Q: What surface does this minibinder cover on its target, a DUF2262 domain-containing protein from Burkholderiales?

A: It covers the target's last strand, a neighbouring helical stretch with exposed aromatic and acidic side chains, and nearby loops. The binder's fourth strand pairs with that strand, while its first helix lies against the helical stretch. All structures and binding effects here are computed, and none is measured.

Q: The target sequence is: MDHPVLGRLEPDPQISGELAGSVTLNGATIELRIEPGEDTLEATLASASHAVTSLADLDARCRALAAAEFLGSYNSDWRFGARDQADGTTETFEKPLLDAAGFAAALQPVALDVRGARSLGLSYGDGDMFWGHWVRVGSFDGPGFEDTHVSLEG

The starting binder, our first parent sequence, is: MIFELVKLMWQDGVKNEEKVDEYFEEYKEYVKVLDKFEEKEGEEDYLDYVLEDDGRYYIFSLSLNPKPIRGFHQRLTVIRR

A model of the two together, with the target as the first chain:
């Protein structure tokens, strides 16, 4: 289908009930994923349209929220690690300390997902800060992002 | 401690309830499991653990039927106050 704000949307070939598209965020193309779930397609598309209309501002807010929740754990825990070597020794590693701006800048936007009228989120590649997890900032209260949550997914 | 525990489970490729329960039992002096329940989100089923660690609250979710593409096995969500 062609949507005036969201562009071309097509059924996902792998995931039943999902529509797939793309959107531009700061000159880069990221995935758009839409699933009506228990809501109407119209209500779901309206939520997605709202989010896309202000996507750059939403992205900046989401990166700041992710930093607020996860910067501390990165600096204190995840930036350190140990790997067993073939010779039976253990080598440790230490990634650089980051500030909030550095953390936010390291996130690599991947997808906007919208599920029904009230659930949506931005997913980011973690820039290897959390060893290849996805960082997702979501809302359960629509595209206004008044009630947000931050997750690590892997 | 929850972030370190998630790191350990990730390194060990933990993907089932029995293994998750073993980790939480081993670390129960630090991370407290307050509740455990199944949750359905669309066609995906999750096993959620409500956790307390040093006065902060989290939900650890184990996907029981992860999507073959763009799915996840584990999710740690920070619960805002």
């Amino acid at each position: 289908m062609d949507h005036p704000v969201l562009g071309r949307l097509e059924p996902d070939p792998q995931i039943s009930g999902e529509l797939a598209g793309s959107v531009t965020l700061n000159g880069a193309t990221i995935e758009l994923r839409i699933e009506p779930g228990e809501d109407t397609l119209e209500a779901t598309l309206a939520s997605a349209s709202h989010a896309v209309t202000s996507l750059a501002d939403l992205d900046a807010r989401c990166r700041a929220l992710a930093a607020a929740e996860f910067l501390g754990s990165y600096n204190s825990d995840w930036r350190f690690g140990a790997r067993d070597q073939a010779d039976g020794t253990t080598e440790t590693f230490e990634k650089p300390l980051l500030d909030a701006a550095g953390f936010a800048a390291a996130l690599q936007p991947v997808a906007l997902d919208v599920r029904g009228a009230r659930s949506l989120g931005l997913s980011y590649g973690d820039g290897d800060m959390f060893w290849g997890h996805w960082v997702r900032v979501g809302s359960f209260d629509g595209p206004g992002f008044e009630d947000t949550h931050v997750s690590l997914e892997g | 401690m929850i972030f370190e525990l998630v790191k350990l489970m990730w390194q060990d490729g933990v993907k089932n309830e029995e293994k998750v329960d073993e980790y939480f039992e081993e670390y129960k002096e630090y991370v407290k499991v307050l509740d455990k329940f199944e949750e359905k989100e669309g066609e995906e089923d999750y096993l959620d653990y409500v956790l307390e660690d040093d006065g902060r609250y989290y939900i650890f979710s184990l996907s029981l039927n992860p999507k073959p593409i763009r799915g996840f096995h584990q999710r740690l969500t920070v619960i805002r106050r």

Each step changes the parent sequence, the best design so far. Is the R56K + L76V variant worth pursuing?

A: Not for binding, which is predicted to stay about the same. In the binder's third strand, position 56 loses its salt bridge to target E69. In the fourth, V76 keeps the backbone hydrogen bond to target L152 and adds packing against it. The effects may cancel, or both may be small. The parent sequence stays.

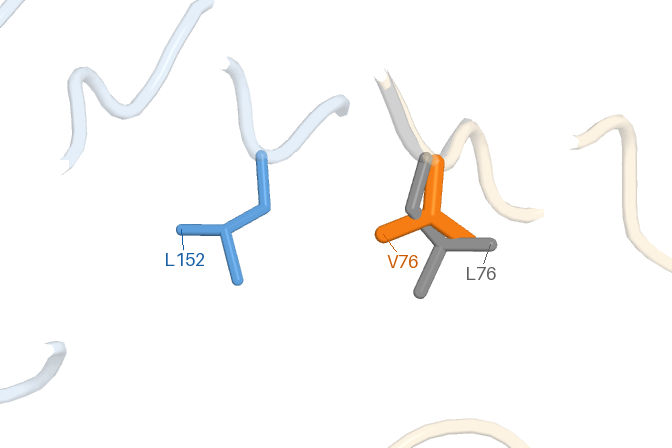
L76V beside target L152, with the old side chain gray, the new one orange and target residues blue. Dashes in these pictures mark polar contacts in a single prediction; the description keeps to bonds found in a majority of the models.

Q: What would you expect from F3V + L76V?

A: Expect stronger binding. In the binder's first helix, V3 still touches target F70 and S73, trades target L152 for W78, and makes a backbone hydrogen bond to W78. Binder V76 again packs against L152, and binder E4 gains a hydrogen bond to target S73. The smaller residue may let the helix settle better, though neither change is tested alone. Both enter the parent sequence.

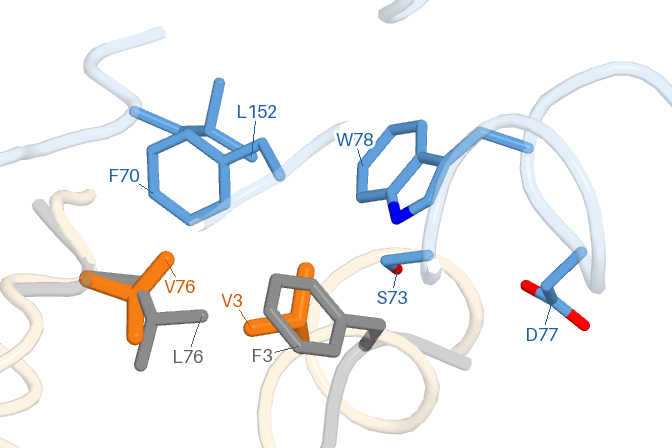
F3V + L76V with target F70, S73, D77, W78 and L152.

Q: Tell me plainly whether K7N helps or harms binding.

A: It helps, by prediction. The binder's lysine reaches from the first helix to target W78 and W131, forms a salt bridge with D77, and hydrogen bonds to the backbone of D77 and F80. Asparagine keeps only a hydrogen bond to D77 and packing on W78. The shorter contact list doesn't explain the gain, though holding a long, charged side chain in place may be costly. N7 is carried forward.

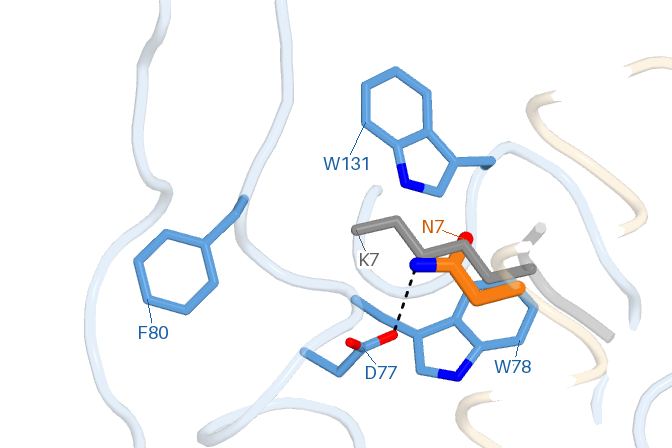
K7N with target D77, W78, F80 and W131.

Q: Is E4H + R80K worth pursuing?

A: No, it is predicted to bind far worse. Binder H4 hydrogen bonds to target D77 but loses S73. Near the end of the binder's fourth strand, R80 has a salt bridge to target E69 and a hydrogen bond to T148, whereas lysine finds no lasting partner despite its equal charge. Either loss could be responsible, and both changes are dropped.

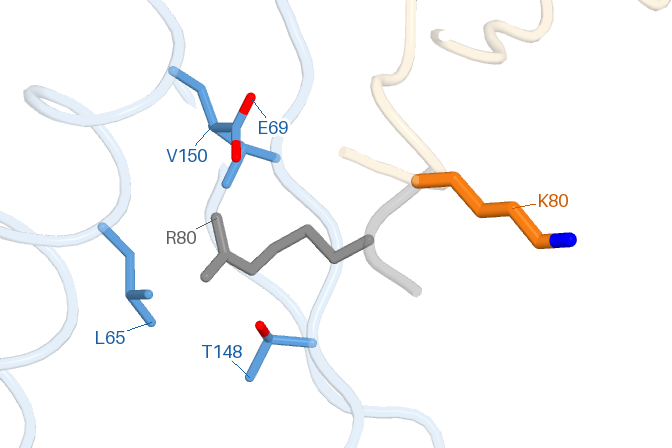
R80K with target L65, E69, T148 and V150.

Q: What should we expect from F72N?

A: Much weaker binding is likely. Binder F72, in the loop before the fourth strand, lies against target E153 and G154. Asparagine hydrogen bonds to E153 but leaves G154, and binder V6, W10 and R70 lose contacts too. The broad ring seems to steady this end of the interface in a way a small amide cannot. F72 stays.

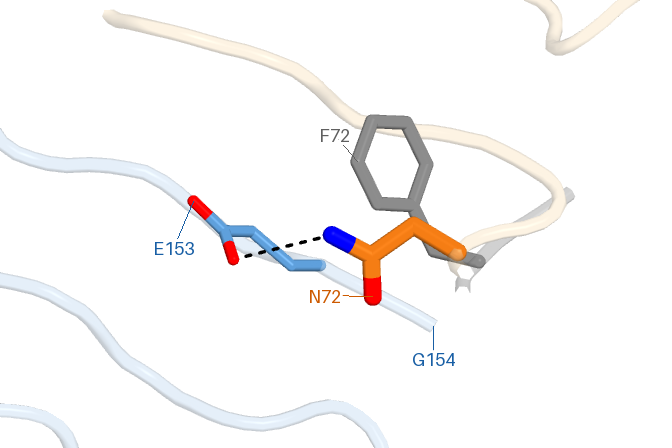
F72N with target E153 and G154.

Q: Does V78Y help or harm?

A: It harms predicted binding greatly. Binder V78 rests against target E69 and F70 while its backbone pairs with target V150. Tyrosine touches F70 and S73 but loses that pairing. The binder shifts, and its V3 loses its hold on the target helix. The ring is probably too large for this space, so valine remains.

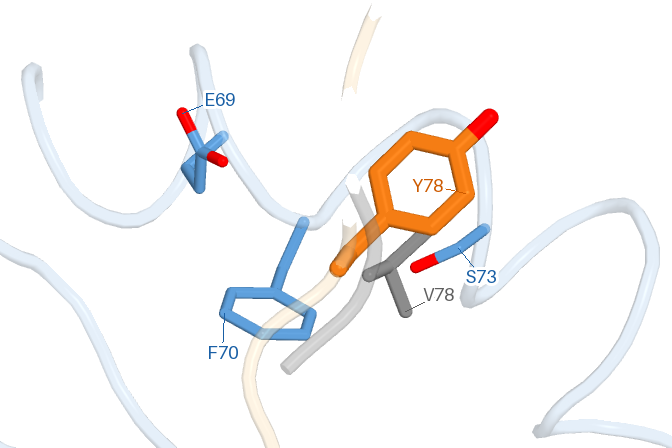
V78Y with target E69, F70 and S73, the old binder laid onto the new pose.

Q: Is N7K + Q74Y worth taking further?

A: No, the model has it binding far worse. Binder K7 recovers its old contacts, including the salt bridge to target D77. In the fourth strand, Y74 keeps the backbone bond to target G154 but lacks glutamine's hydrogen bond to H133. Lysine has already fared worse than asparagine, so it plausibly contributes, while tyrosine's share is unknown. Neither is kept.

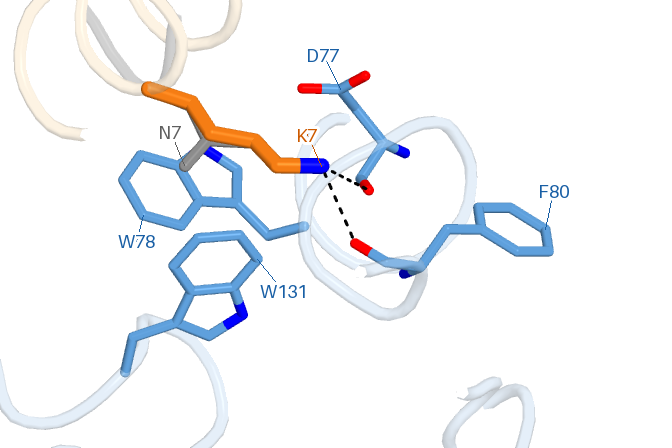
N7K with target D77, W78, F80 and W131.

Q: What would you expect if V6Y + I79V were applied?

A: Expect much stronger binding. Binder V6 packs only on target W78, while tyrosine also reaches H133, packing against it and hydrogen bonding to it. A ring with a polar tip suits this aromatic pair. Binder V79 touches target H149, where isoleucine has no stable contact, and binder R80 gains backbone pairing with target T148. Binder N7 and Q74 lose their hydrogen bonds to target D77 and H133, which therefore look dispensable. The credit cannot be divided, and both changes join the parent sequence.

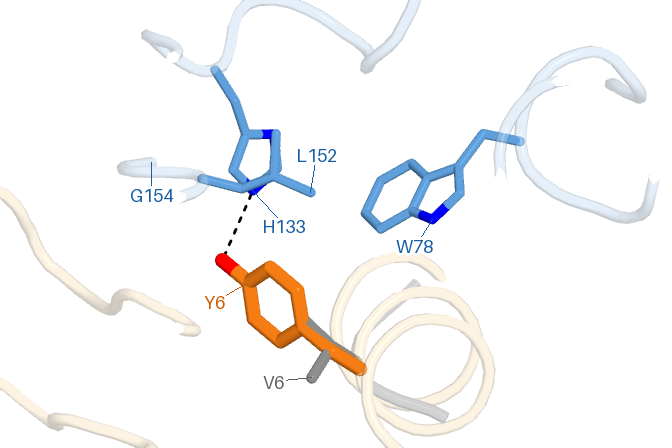
V6Y with target W78, H133, L152 and G154.

Q: Plainly, does V78I + R80Y help or harm?

A: It harms, according to the prediction. Binder I78 makes the same contacts as valine. Binder Y80 still pairs with target T148 but gives up arginine's salt bridge to E69 and its packing on L65 and E69. That is the likelier cause, although the larger isoleucine cannot be cleared. The parent sequence stands.

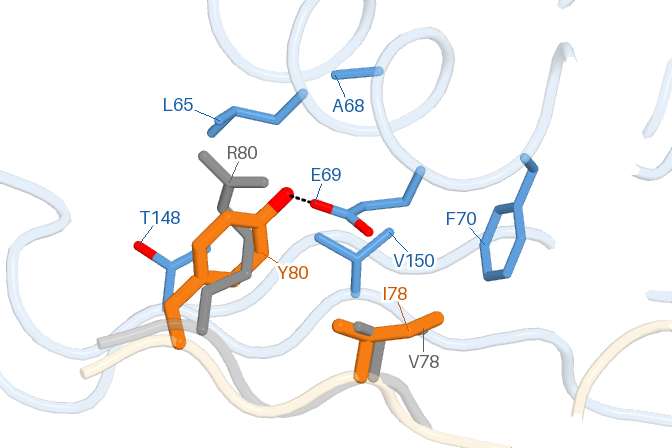
V78I + R80Y with target L65, A68, E69, F70, T148 and V150.

Q: Is there reason to pursue N7M + Q74T?

A: Not for binding, where the prediction is essentially unchanged. Binder M7 packs on target D77 as well as W78, and binder T74 preserves the backbone bond to target G154. Binder V3 and W10 lose contacts with W78. Both positions appear to allow some variety, but the pair is not adopted.

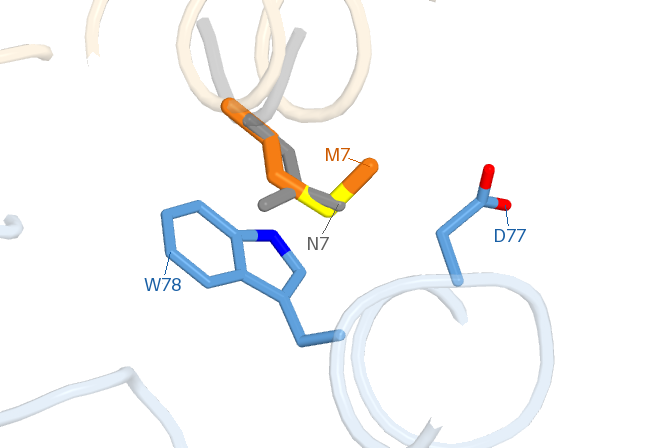
N7M with target D77 and W78.

Q: What would you expect from E4P + Q74I?

A: Expect far weaker binding. Binder P4 touches target D77 but loses glutamate's hydrogen bond and packing with S73, and proline may disturb the helix. Binder V3 also loses contacts with target F70 and W78. Binder I74 retains the bond to target G154, so the contacts point more toward position 4, without isolating it. Both are set aside.

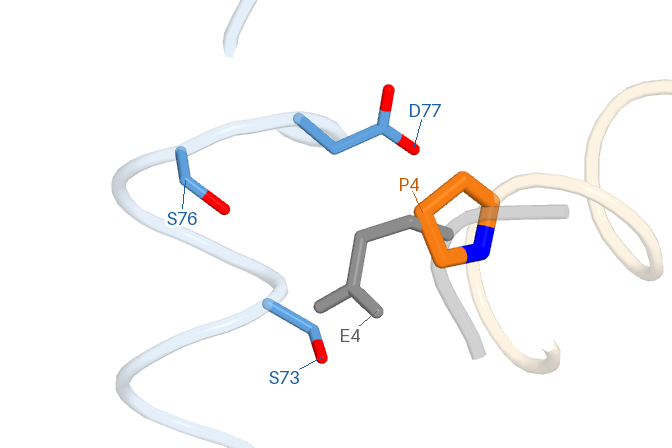
E4P with target S73, S76 and D77.

Q: Does V3W + N7F help or harm?

A: It does great harm in the model. Binder W3 adds contacts with target E69 and L152, and binder F7 adds target D77 and W131. However, binder E4 loses target S73 and binder W10 loses target W78. Two bulky rings may push the helix out of position even as they touch more surface. Neither is carried forward.

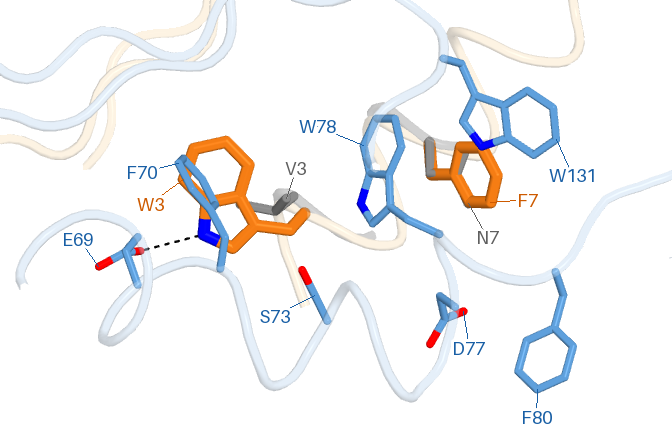
V3W + N7F with target E69, F70, S73, D77, W78, F80 and W131.

Q: Is E4I worth pursuing?

A: No, it is computed to bind far worse. Isoleucine removes a negative charge near target D77, but also the hydrogen bond to target S73, and binder V3 and W10 lose contacts with target W78. Histidine, proline and isoleucine all give up S73, and here the change comes alone. That bond probably helps position the helix, outweighing the repulsion. E4 stays.

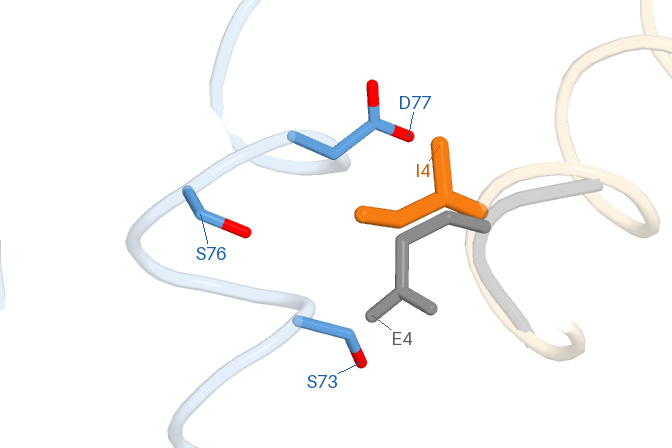
E4I with target S73, S76 and D77.

Q: What do you expect of R81K?

A: Expect roughly unchanged binding. The binder's last residue only grazes target E146 as arginine, and E146 and D147 as lysine. Either positive side chain seems adequate at this loosely held edge. The parent sequence keeps arginine.

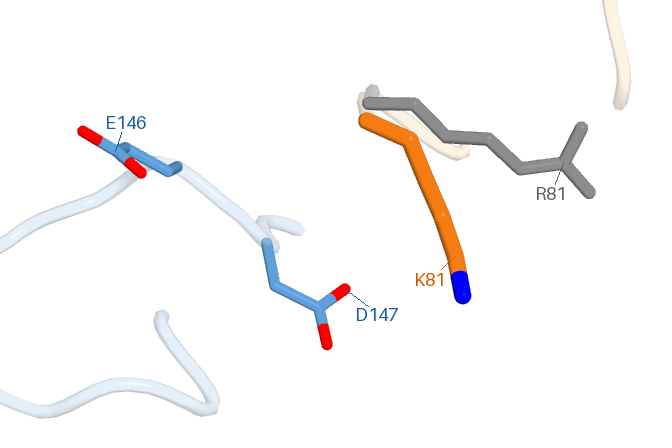
R81K with target E146 and D147.

Q: Tell me whether V3I helps or harms.

A: Neither, really, by prediction. Binder I3 still packs on target F70 and S73, and touches W78 in place of the backbone hydrogen bond to it. There seems to be room for one more carbon, with no clear benefit. Valine stays.

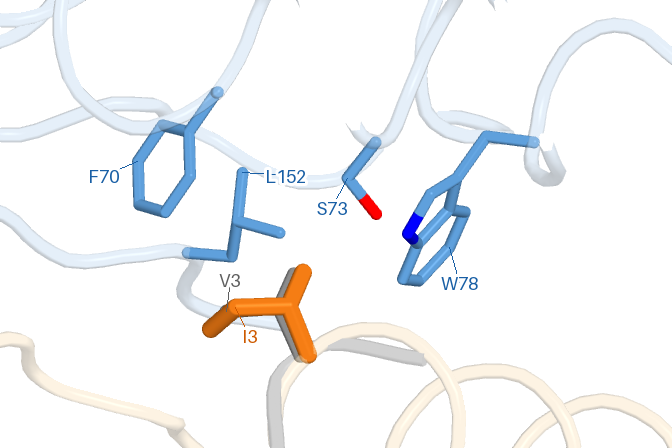
V3I with target F70, S73, W78 and L152.

Q: Is R75P a variant to pursue?

A: No, predicted binding is far worse. Binder R75 lies across target S151 and E153, forming a salt bridge with the latter. With proline, the binder cannot be placed reliably, so its contacts are uncertain. Proline removes the charge and fits poorly within a strand, so it probably disrupts the pairing. R75 is retained.

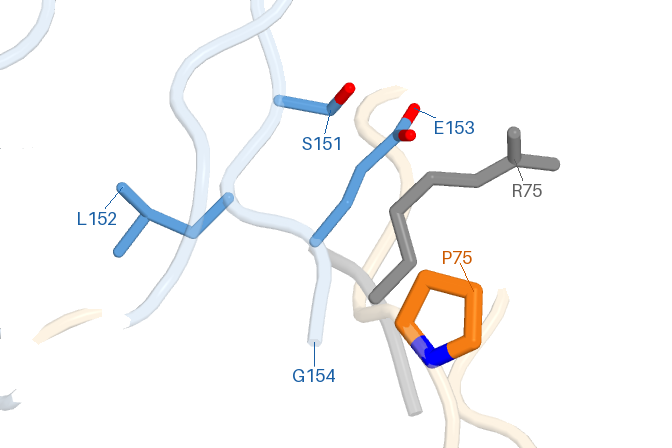
R75P with target S151, L152, E153 and G154.

Q: What would you expect from V3F + I69F?

A: Expect much weaker binding. In the binder's loop, F69 packs on target Q14 and I15, where isoleucine only brushes Q14. Binder F3 keeps valine's contacts, but binder E4, V76 and V78 lose packing on target S73, L152 and F70, respectively. Crowding at position 3 would fit the earlier tryptophan and phenylalanine results, though the loop change may contribute. Both are dropped.

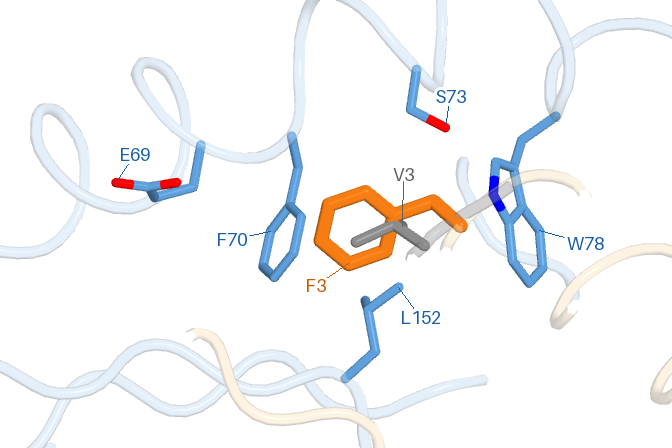
V3F with target E69, F70, S73, W78 and L152.

Q: Which design comes out best overall?

A: The one carrying F3V + V6Y + K7N + L76V + I79V. It has a confidently modelled interface and is predicted to bind far better than the start.

Its sequence is: MIVELYNLMWQDGVKNEEKVDEYFEEYKEYVKVLDKFEEKEGEEDYLDYVLEDDGRYYIFSLSLNPKPIRGFHQRVTVVRR

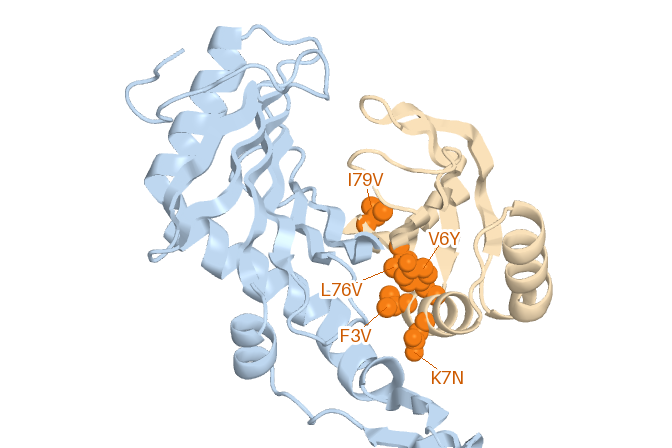
The final complex, with the target pale blue, the binder pale orange and side chains that differ from the start as orange spheres.

Q: What does this target want from a binder?

A: The predictions favor an intact strand, binder residues 73 to 80, paired with target T148 to G154. Along it, the best design has valines at 76, 78 and 79, against target L152, F70 and H149. Arginines at binder 75 and 80 meet the negative charges of target E153 and E69, and the ring of binder F72 lies on E153.

In the binder's helix, they favor a compact, branched side chain at 3 against target F70, and glutamate at 4 to hydrogen bond with target S73. Binder Y6 and W10 cover target W78 and H133, while asparagine is preferred over lysine at 7. Binder position 81 looks more forgiving.

The predictions argue against proline within the strand, a ring at binder 78, a small polar residue at 72 and losing the glutamate at 4. Less certainly, since these changes come in pairs, they also disfavor rings at 3 and replacing the arginine at 80.